Supplementary Note: Sequential substitutions in an 82-residue minibinder against an SRPBCC family protein

The target is an SRPBCC family protein from Flavobacteriales, and the sequence used may be a single domain of it.

Target sequence: MKTLENYTIVKETEKALLIKAFVSELEKEVEFWLPKSKTEKKDEGLEIDTETWETKIEELKIPQEEDCVFVYVDKYEELEKSYKLILTATLKKINTNPWAFVPKTLVKDLGEIEENERGKFYFKIPLWFWEKNLEKIISDTLEFFNKDKEEEEKFKKNDFKLHNVEKNKS

Starting minibinder sequence: NAMEQAFVRFRLQKALDDVRRLLRRIRRGEVTEEVIRDLRYAFQFAEDYYENARGPPPETRALFERLKRVVAIAFKEAEANR

Here is the predicted structure of the unmutated complex.
Amino acid sequence: MKTLENYTIVKETEKALLIKAFVSELEKEVEFWLPKSKTEKKDEGLEIDTETWETKIEELKIPQEEDCVFVYVDKYEELEKSYKLILTATLKKINTNPWAFVPKTLVKDLGEIEENERGKFYFKIPLWFWEKNLEKIISDTLEFFNKDKEEEEKFKKNDFKLHNVEKNKS
Amino acid sequence: NAMEQAFVRFRLQKALDDVRRLLRRIRRGEVTEEVIRDLRYAFQFAEDYYENARGPPPETRALFERLKRVVAIAFKEAEANR
Repeated sequence: MKTLENYTIVKETEKALLIKAFVSELEKEVEFWLPKSKTEKKDEGLEIDTETWETKIEELKIPQEEDCVFVYVDKYEELEKSYKLILTATLKKINTNPWAFVPKTLVKDLGEIEENERGKFYFKIPLWFWEKNLEKIISDTLEFFNKDKEEEEKFKKNDFKLHNVEKNKS
Repeated sequence: NAMEQAFVRFRLQKALDDVRRLLRRIRRGEVTEEVIRDLRYAFQFAEDYYENARGPPPETRALFERLKRVVAIAFKEAEANR
């Protein structure tokens, strides 16, 4: 028997429990259904039939499709563990384009498109990574290039092609 | 060139700031999957910026060494606070 010490019952039907719990095997909090017939509530936690638990963990390890975005660039370099994306300025002369890195393991798809206003290459990456890392890098890049500039001379987010990001429907 | 070296130092300083914020969260007991993931990526990005800089000046090398020390401390304390 597996004992799940910290759990919340989110929903209960006639034959099943929807459990929310931190699962150490996955190193994250997840919600999952368990058949009531394979569980027993105890003082020390929820006891779960071992075979049922192992099967559920294997199911939860199967990757779920996650929300992604497309990031477009004119130029990139492939490194050992990452891609180096070159953030090309579109409207203002800049002596050196800034760049950002995306871990190879997070790139779901990469391809060349016909050159257009969006760029020459696309990268499909998780939405959470865009929101947490790349968007911050654009903001930090603006801070770097706008130091000591008058307001009318400042770069804006739209001055870099990375702003051509499109969300895909998942 | 000089602009590229300045950009690399800027990125390394931002990574150090991020790692320091993550360390403060770890010291308050917040050792979550997200915190550990953010710590790993902050270090990987710093490595990428540093290794992509050819011939980094002494101040950039010193900054990277400081970042490595703070990252090591953060991982050690995260393990201790599990």

All structures and outcomes described here are computed predictions of binding; none was measured in an assay.

The first mutant carries Phe7Thr, in helix 1 of the binder. Against the starting design, which is the best design so far, it is computed to be strongly unfavorable. Phe7 lies against the target's Pro98, Trp99 and Phe144. With Thr7 the model no longer settles on a reliable placement of the binder, so no new contacts can be read. A likely reason is that threonine, small and partly polar, fills much less of this greasy, aromatic surface. The starting design is kept.

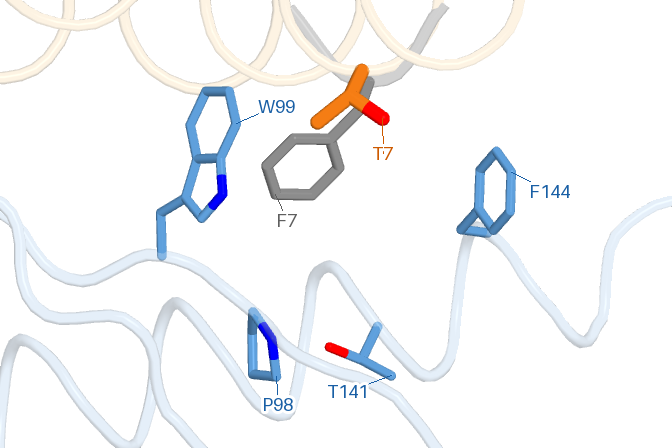
Close-up of Phe7Thr, with the old side chain in gray, the new one in orange and the target's residues, including Pro98, Trp99 and Phe144, in blue. Throughout, dashed lines are the polar contacts of just the one model drawn; only those that persist from model to model count as bonds in the text.

The next mutant combines Ala6Phe + Arg37Val, one substitution in each of the binder's first two helices. The pair is computed to be strongly unfavorable, and the starting design stays in place. Ala6 is a small contact against the target's Phe144; Arg37 lies along Trp128 while sitting near the like-charged Lys132. The mutant's binding arrangement is not reliably predicted. Phenylalanine may be too bulky where alanine fits, but valine also removes a long side chain from Trp128, and the two effects cannot be separated.

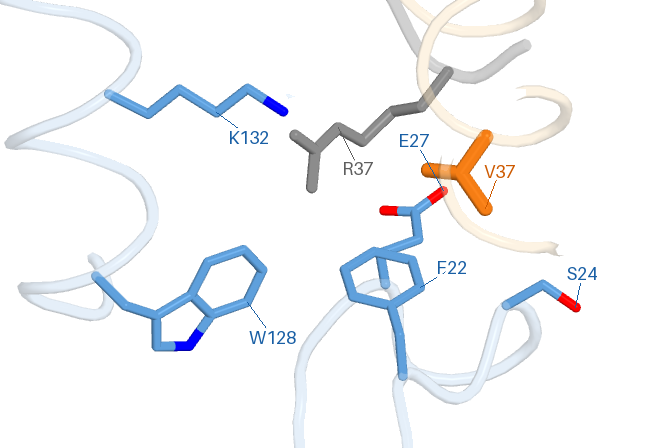
Close-up of Arg37Val, with the target's Trp128 and Lys132 among the residues drawn.

Asp38Leu + Gln44Phe, both in helix 2, come together in the following mutant. The change is computed to be unfavorable by a wide margin and is not carried forward. In the starting design Asp38 forms a salt bridge with the target's Lys132, and Gln44 hydrogen-bonds to Ser82. Both replacements are hydrophobic and can offer neither interaction, which plausibly contributes to the loss of a dependable predicted pose. How much each substitution contributes is unknown.

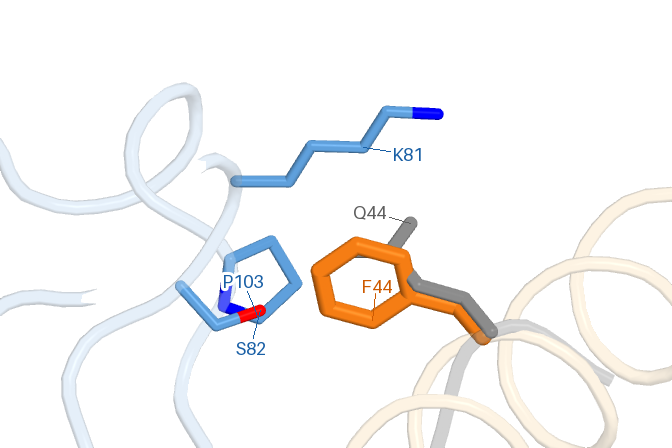
Close-up of Gln44Phe, laid onto the earlier design's pose, with the target's Lys81, Ser82 and Pro103.

Another pair, Arg11Tyr + Phe45Pro, changes helix 1 and helix 2. This mutant, too, is computed to be strongly unfavorable, leaving the starting design as the best so far. Arg11 pairs with the target's Asp140, although Lys136 is a like-charged neighbor. Phe45 contacts Phe101, Pro103, Phe129 and Asn133. The new arrangement cannot be trusted in detail. Proline commonly disrupts a helix as well as removing the aromatic ring, so it is a plausible cause, but the loss of arginine's charge is not excluded.

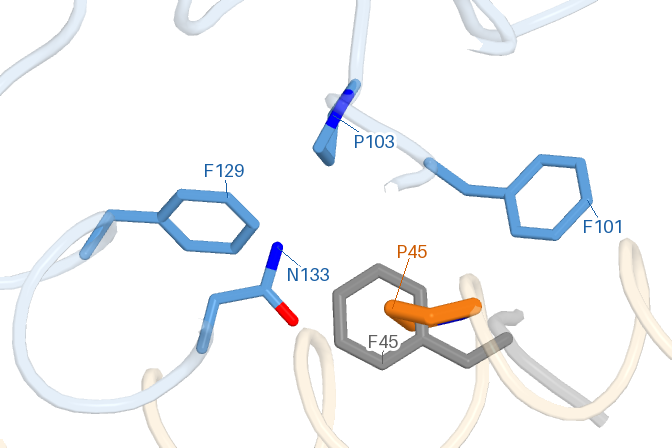
Close-up of Phe45Pro, with the target's Phe101, Pro103, Phe129 and Asn133.

A single substitution follows near the start of helix 1: Glu4Gln. It is computed to be unfavorable, though less severely than the mutants above, and is set aside. Glu4 touches the target's Thr96 and Trp99; Gln4 keeps Trp99 but loses Thr96. Glutamine is close to glutamate in size but lacks its negative charge. No charged partner for Glu4 appears in the model, so the contacts only partly explain the result.

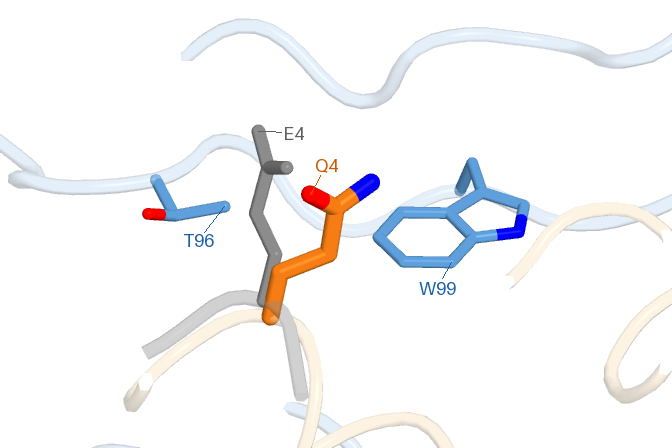
Close-up of Glu4Gln, with the target's Thr96 and Trp99.

Met3Ile + Phe7Tyr then alters two helix 1 positions. The mutant is computed to be unfavorable, again by a plain rather than a large margin, and the starting design remains the reference. Met3 initially meets Thr96 and Phe144 of the target, whereas Ile3 makes only marginal contact with Phe144. Tyr7 retains Phe144 but loses Pro98 and Trp99. Elsewhere, the binder's Tyr41 loses Trp128. The weaker hydrophobic contact fits the outcome, but the blame cannot be divided between the two substitutions.

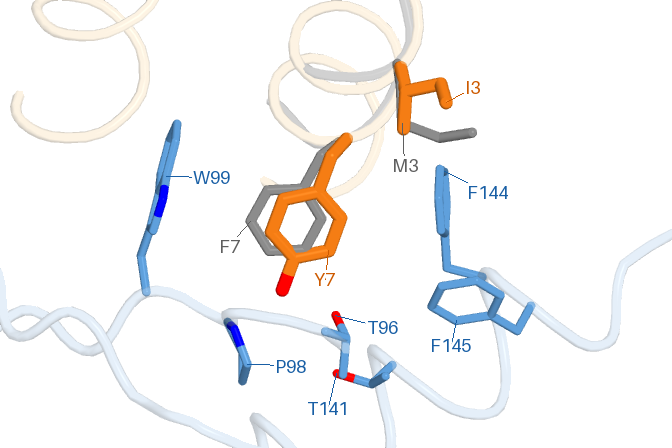
Close-up of Met3Ile and Phe7Tyr, with target residues including Thr96, Pro98, Trp99 and Phe144.

At position 49 in helix 2, the mutant Tyr49Leu is computed to be favorable and becomes the best design so far. Tyr49 lies on the target's Trp99 and Phe101 and its side chain hydrogen-bonds to the backbone of Trp99. Leu49 gives up that hydrogen bond but keeps both aromatic contacts. A compact, fully hydrophobic side chain probably suits this surface better. Nearby, the binder's Gln44 gains a hydrogen bond to the backbone of Lys81, and Glu47 gains a salt bridge with the Lys81 side chain. These gains come despite Phe7 losing Pro98 and Trp99.

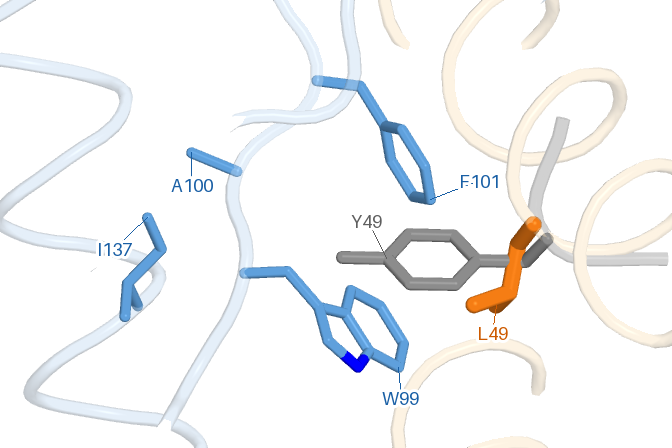
Close-up of Tyr49Leu, with the target's Trp99, Ala100, Phe101 and Ile137.

With Leu49 in place, the next mutant tests Phe10Val + Phe45Tyr. It is computed to be strongly unfavorable, so the Leu49 design stands. Phe10, in helix 1, covers the target's Asp140, Glu143 and Phe144; Val10 has no lasting contact with the target. Tyr45 still meets Phe101 and adds Lys136. Valine's smaller size plausibly explains the contact lost at position 10, but the pair does not isolate its share of the overall penalty.

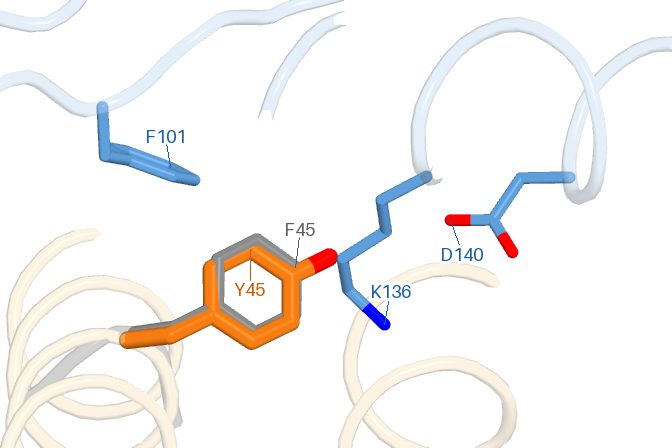
Close-up of Phe45Tyr, with the target's Phe101, Lys136 and Asp140.

Arg11Glu reverses a charge in helix 1. This mutant is computed to be unfavorable, and arginine is retained. Arg11 forms a salt bridge with the target's Asp140. Glu11 pairs instead with Lys136 but now sits beside Asp140, a like charge. The binder's Lys14 picks up Asp140, while its Asp18 loses Lys136. One reading is that the new salt bridge does not make up for the repulsion and the displaced pairing.

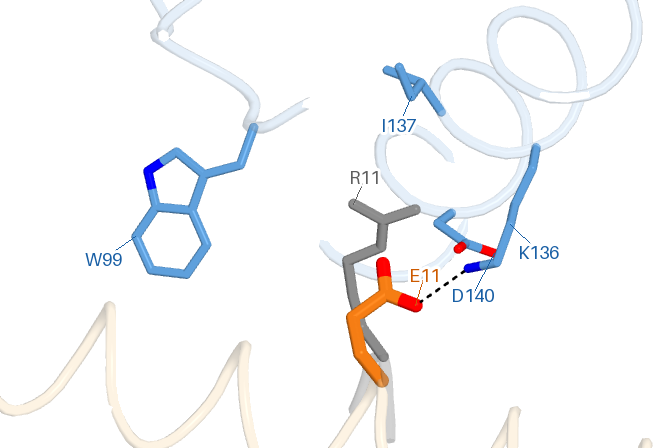
Close-up of Arg11Glu, with the target's Trp99, Lys136, Ile137 and Asp140.

Two helix 2 substitutions, Tyr41Met + Asp48His, are combined next. They are computed to be strongly unfavorable together, and neither is carried forward. Tyr41 spans the target's Pro103, Leu106 and Trp128. Asp48 hydrogen-bonds to Ser82 and touches Leu79 and Phe101. The model gives no dependable pose for the mutant. Losing an aromatic ring at 41 and an acidic group at 48 could both matter, and this mutant does not tell them apart.

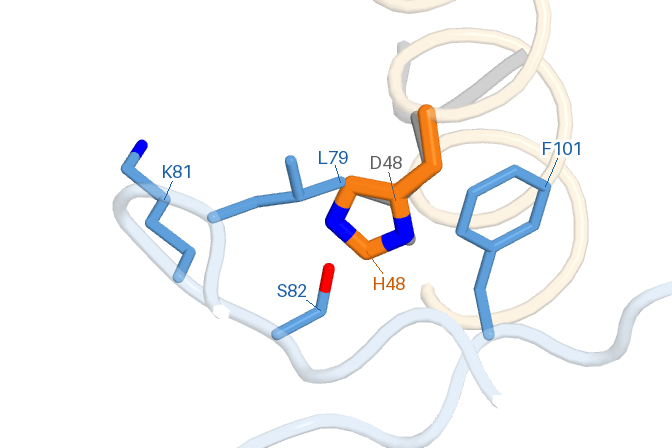
Close-up of Asp48His, with the target's Leu79, Lys81, Ser82 and Phe101.

Position 41 is then examined alone, as Tyr41Phe. The mutant is computed to be neither clearly favorable nor clearly unfavorable, and the best design so far keeps its tyrosine. Phe41 holds the same contacts with the target's Pro103, Leu106 and Trp128. The two side chains differ only by a hydroxyl group, which makes no listed hydrogen bond here, so the aromatic ring probably does most of the work.

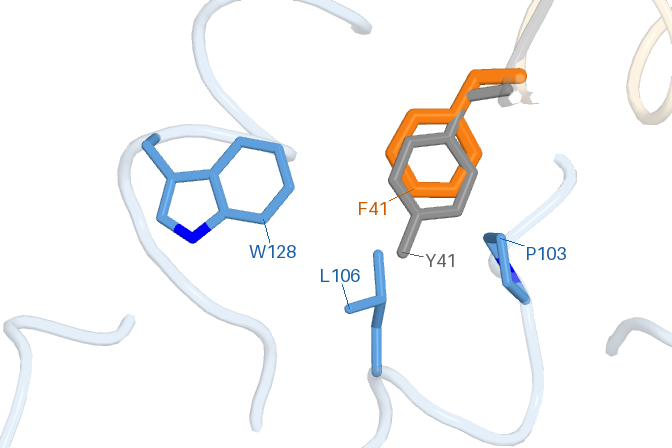
Close-up of Tyr41Phe, with the target's Pro103, Leu106 and Trp128.

Phe10Tyr + Glu47Asp joins a helix 1 change to a helix 2 change. The result is computed to be unfavorable, and the Leu49 design remains in force. Tyr10 keeps contact with the target's Asp140, Glu143 and Phe144 and even adds a hydrogen bond to Glu143. Asp47, however, loses the salt bridge that Glu47 makes with Lys81, perhaps because its side chain is shorter. That loss fits the outcome, though a cost from Tyr10 cannot be ruled out.

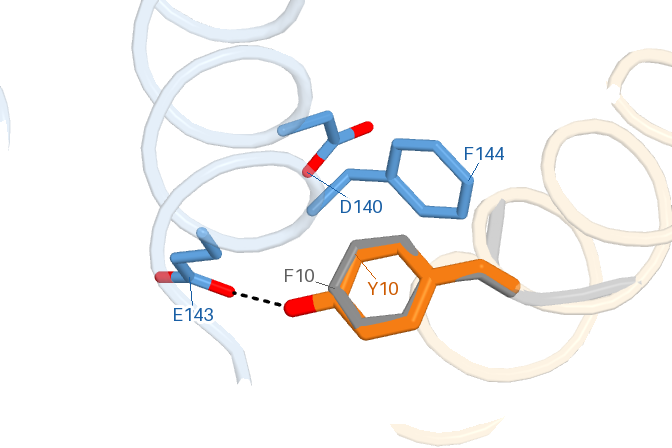
Close-up of Phe10Tyr, with the old binder laid onto the new pose and the target's Asp140, Glu143 and Phe144.

Phe7Leu returns to an earlier position with a different side chain. Its computed effect is about neutral, so the mutant does not replace the best design so far. By this stage Phe7 is in contact with the target's Phe144 alone, and Leu7 preserves that contact. Leucine is still sizable and hydrophobic, which probably lets it stand in for the ring.

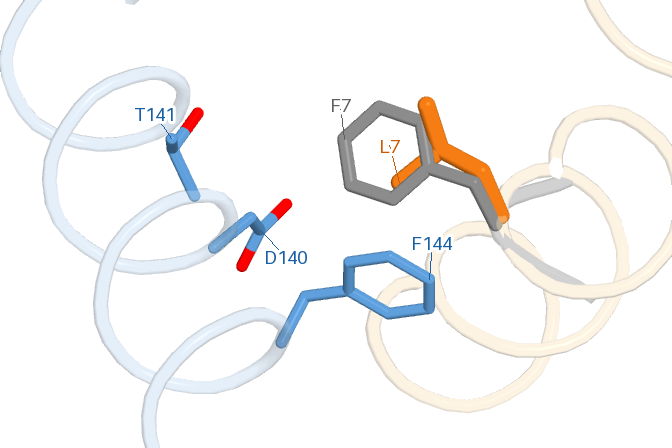
Close-up of Phe7Leu, with the target's Asp140, Thr141 and Phe144.

In helix 1, Val8Ile + Lys14Arg are introduced together. The mutant is computed to be favorable, and both substitutions enter the best design so far. Ile8 keeps Val8's contact with the target's Trp99. Lys14 touches Asp140 and forms a salt bridge with Glu143; Arg14 forms its salt bridge with Asp140, hydrogen-bonds to Ser139 and still lies against Glu143. Arginine's ability to make several polar contacts at once may help, but the slightly larger Ile8 could also contribute.

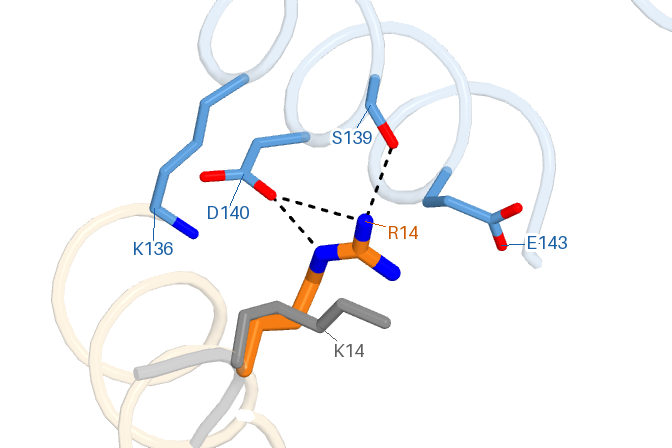
Close-up of Lys14Arg, with the target's Lys136, Ser139, Asp140 and Glu143.

The mutant Gln44Trp places a large aromatic side chain in helix 2. It is computed to be strongly unfavorable and is dropped. Gln44 hydrogen-bonds to Ser82 and to the backbone of Lys81 on the target, while also touching Lys81 and Pro103. No trustworthy pose emerges with Trp44. Tryptophan is much bulkier and cannot reproduce glutamine's amide interactions, a plausible reason for the setback.

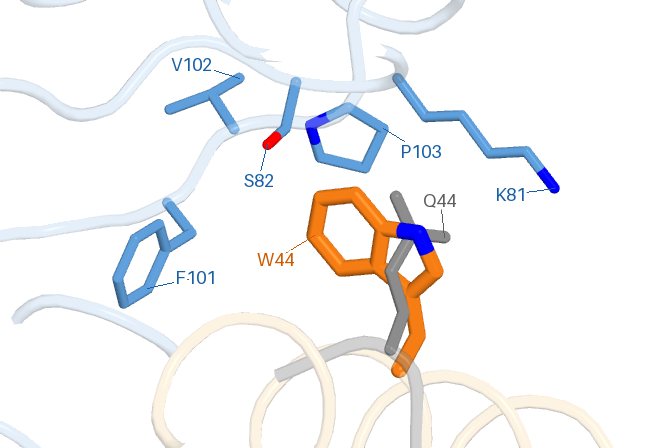
Close-up of Gln44Trp, with target residues including Lys81, Ser82 and Pro103.

Phe10Tyr appears again, now as Phe10Tyr + Leu49Lys. The combination is computed to be strongly unfavorable; Phe10 and Leu49 both stay. Leu49 rests on the target's Trp99 and Phe101, and Phe10 on Asp140, Glu143 and Phe144, but the mutant's own contacts cannot be read with confidence. Putting a charged lysine against two aromatic residues is a likely problem, though Tyr10 may add to it.

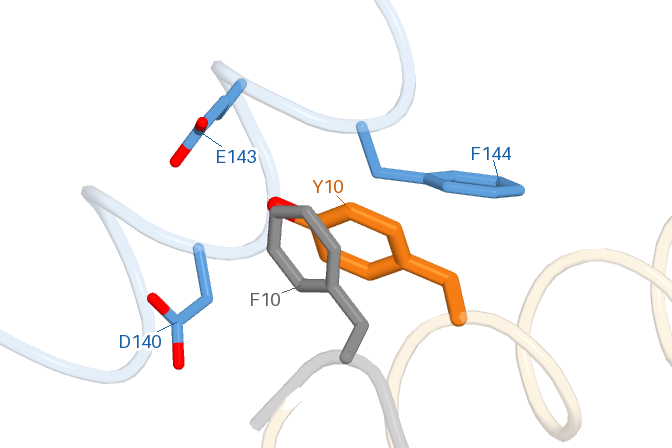
Close-up of Phe10Tyr, with the target's Asp140, Glu143 and Phe144.

Met3Phe, near the beginning of helix 1, is tried alone. The mutant is computed to be essentially neutral, and methionine is retained. Phe3 maintains the contacts that Met3 makes with the target's Phe144 and Phe145, and the binder's Tyr41 gains Phe129. Both side chains are large and hydrophobic, which probably makes them interchangeable here.

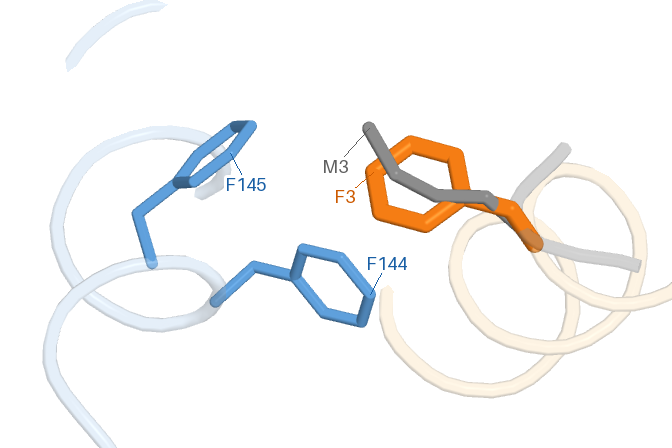
Close-up of Met3Phe, with the target's Phe144 and Phe145.

Arg11Trp tests an uncharged aromatic residue in helix 1. It is computed to be unfavorable, and Arg11 remains. Arg11 forms a salt bridge with the target's Asp140, and its side chain hydrogen-bonds to the backbone of Trp99. Trp11 touches both residues but makes neither polar interaction. The binder's Met3 and Ala6 also lose Phe144. The missing charge is a reasonable explanation, with the shifted neighbors perhaps adding to the cost.

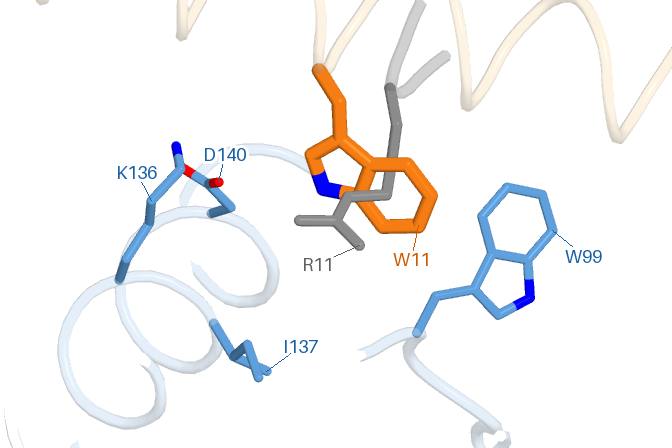
Close-up of Arg11Trp, with the target's Trp99, Lys136, Ile137 and Asp140.

The overall best design therefore carries Val8Ile, Lys14Arg and Tyr49Leu, and is predicted to be far better than the starting design.

Final minibinder sequence: NAMEQAFIRFRLQRALDDVRRLLRRIRRGEVTEEVIRDLRYAFQFAEDLYENARGPPPETRALFERLKRVVAIAFKEAEANR

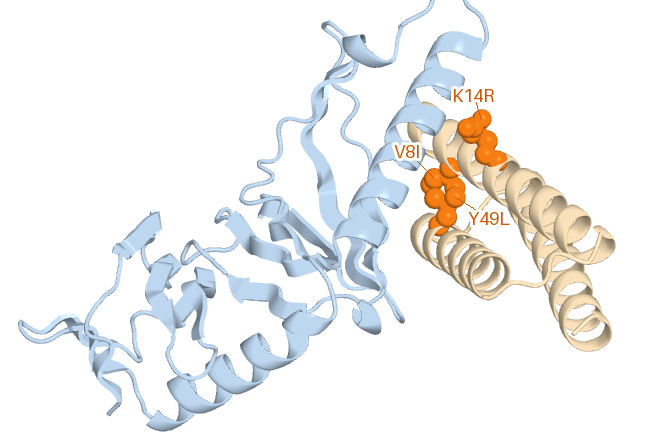
The whole final complex, with the target in pale blue, the binder in pale orange and the side chains that differ from the start as orange spheres.

For this target, the predictions favor a hydrophobic core flanked by well-matched polar contacts. In helix 1, position 7 wants a sizable hydrophobic side chain facing the target's Phe144: phenylalanine and leucine are about equal, while threonine is strongly disfavored. Position 3 accepts methionine or phenylalanine. Phe10 is best kept, although its replacements were tested only alongside other changes. In helix 2, leucine is preferred to tyrosine at position 49, against Trp99 and Phe101, and lysine there looks risky. Position 41 needs an aromatic ring, with or without the hydroxyl, over Pro103, Leu106 and Trp128. Phe45 also appears worth keeping beside Phe101, with the same caution about paired changes.

Around this core, position 11 favors arginine, which can pair with Asp140; glutamate and tryptophan are both predicted to be worse. Arg14 looks useful near Ser139, Asp140 and Glu143, but its benefit is not separated from that of Ile8. Gln44 suits the polar edge formed by Lys81 and Ser82, where a bulky tryptophan is strongly disfavored. Glu4 is preferred to glutamine, for reasons the contacts leave partly open. Acidic residues at 38, 47 and 48 have suitable partners in Lys132, Lys81 and Ser82, respectively, though no substitution at these positions was tested alone. The main things to avoid are small or charged side chains on the aromatic surface, bulky groups in place of Gln44, and the loss of Arg11's positive charge beside Asp140.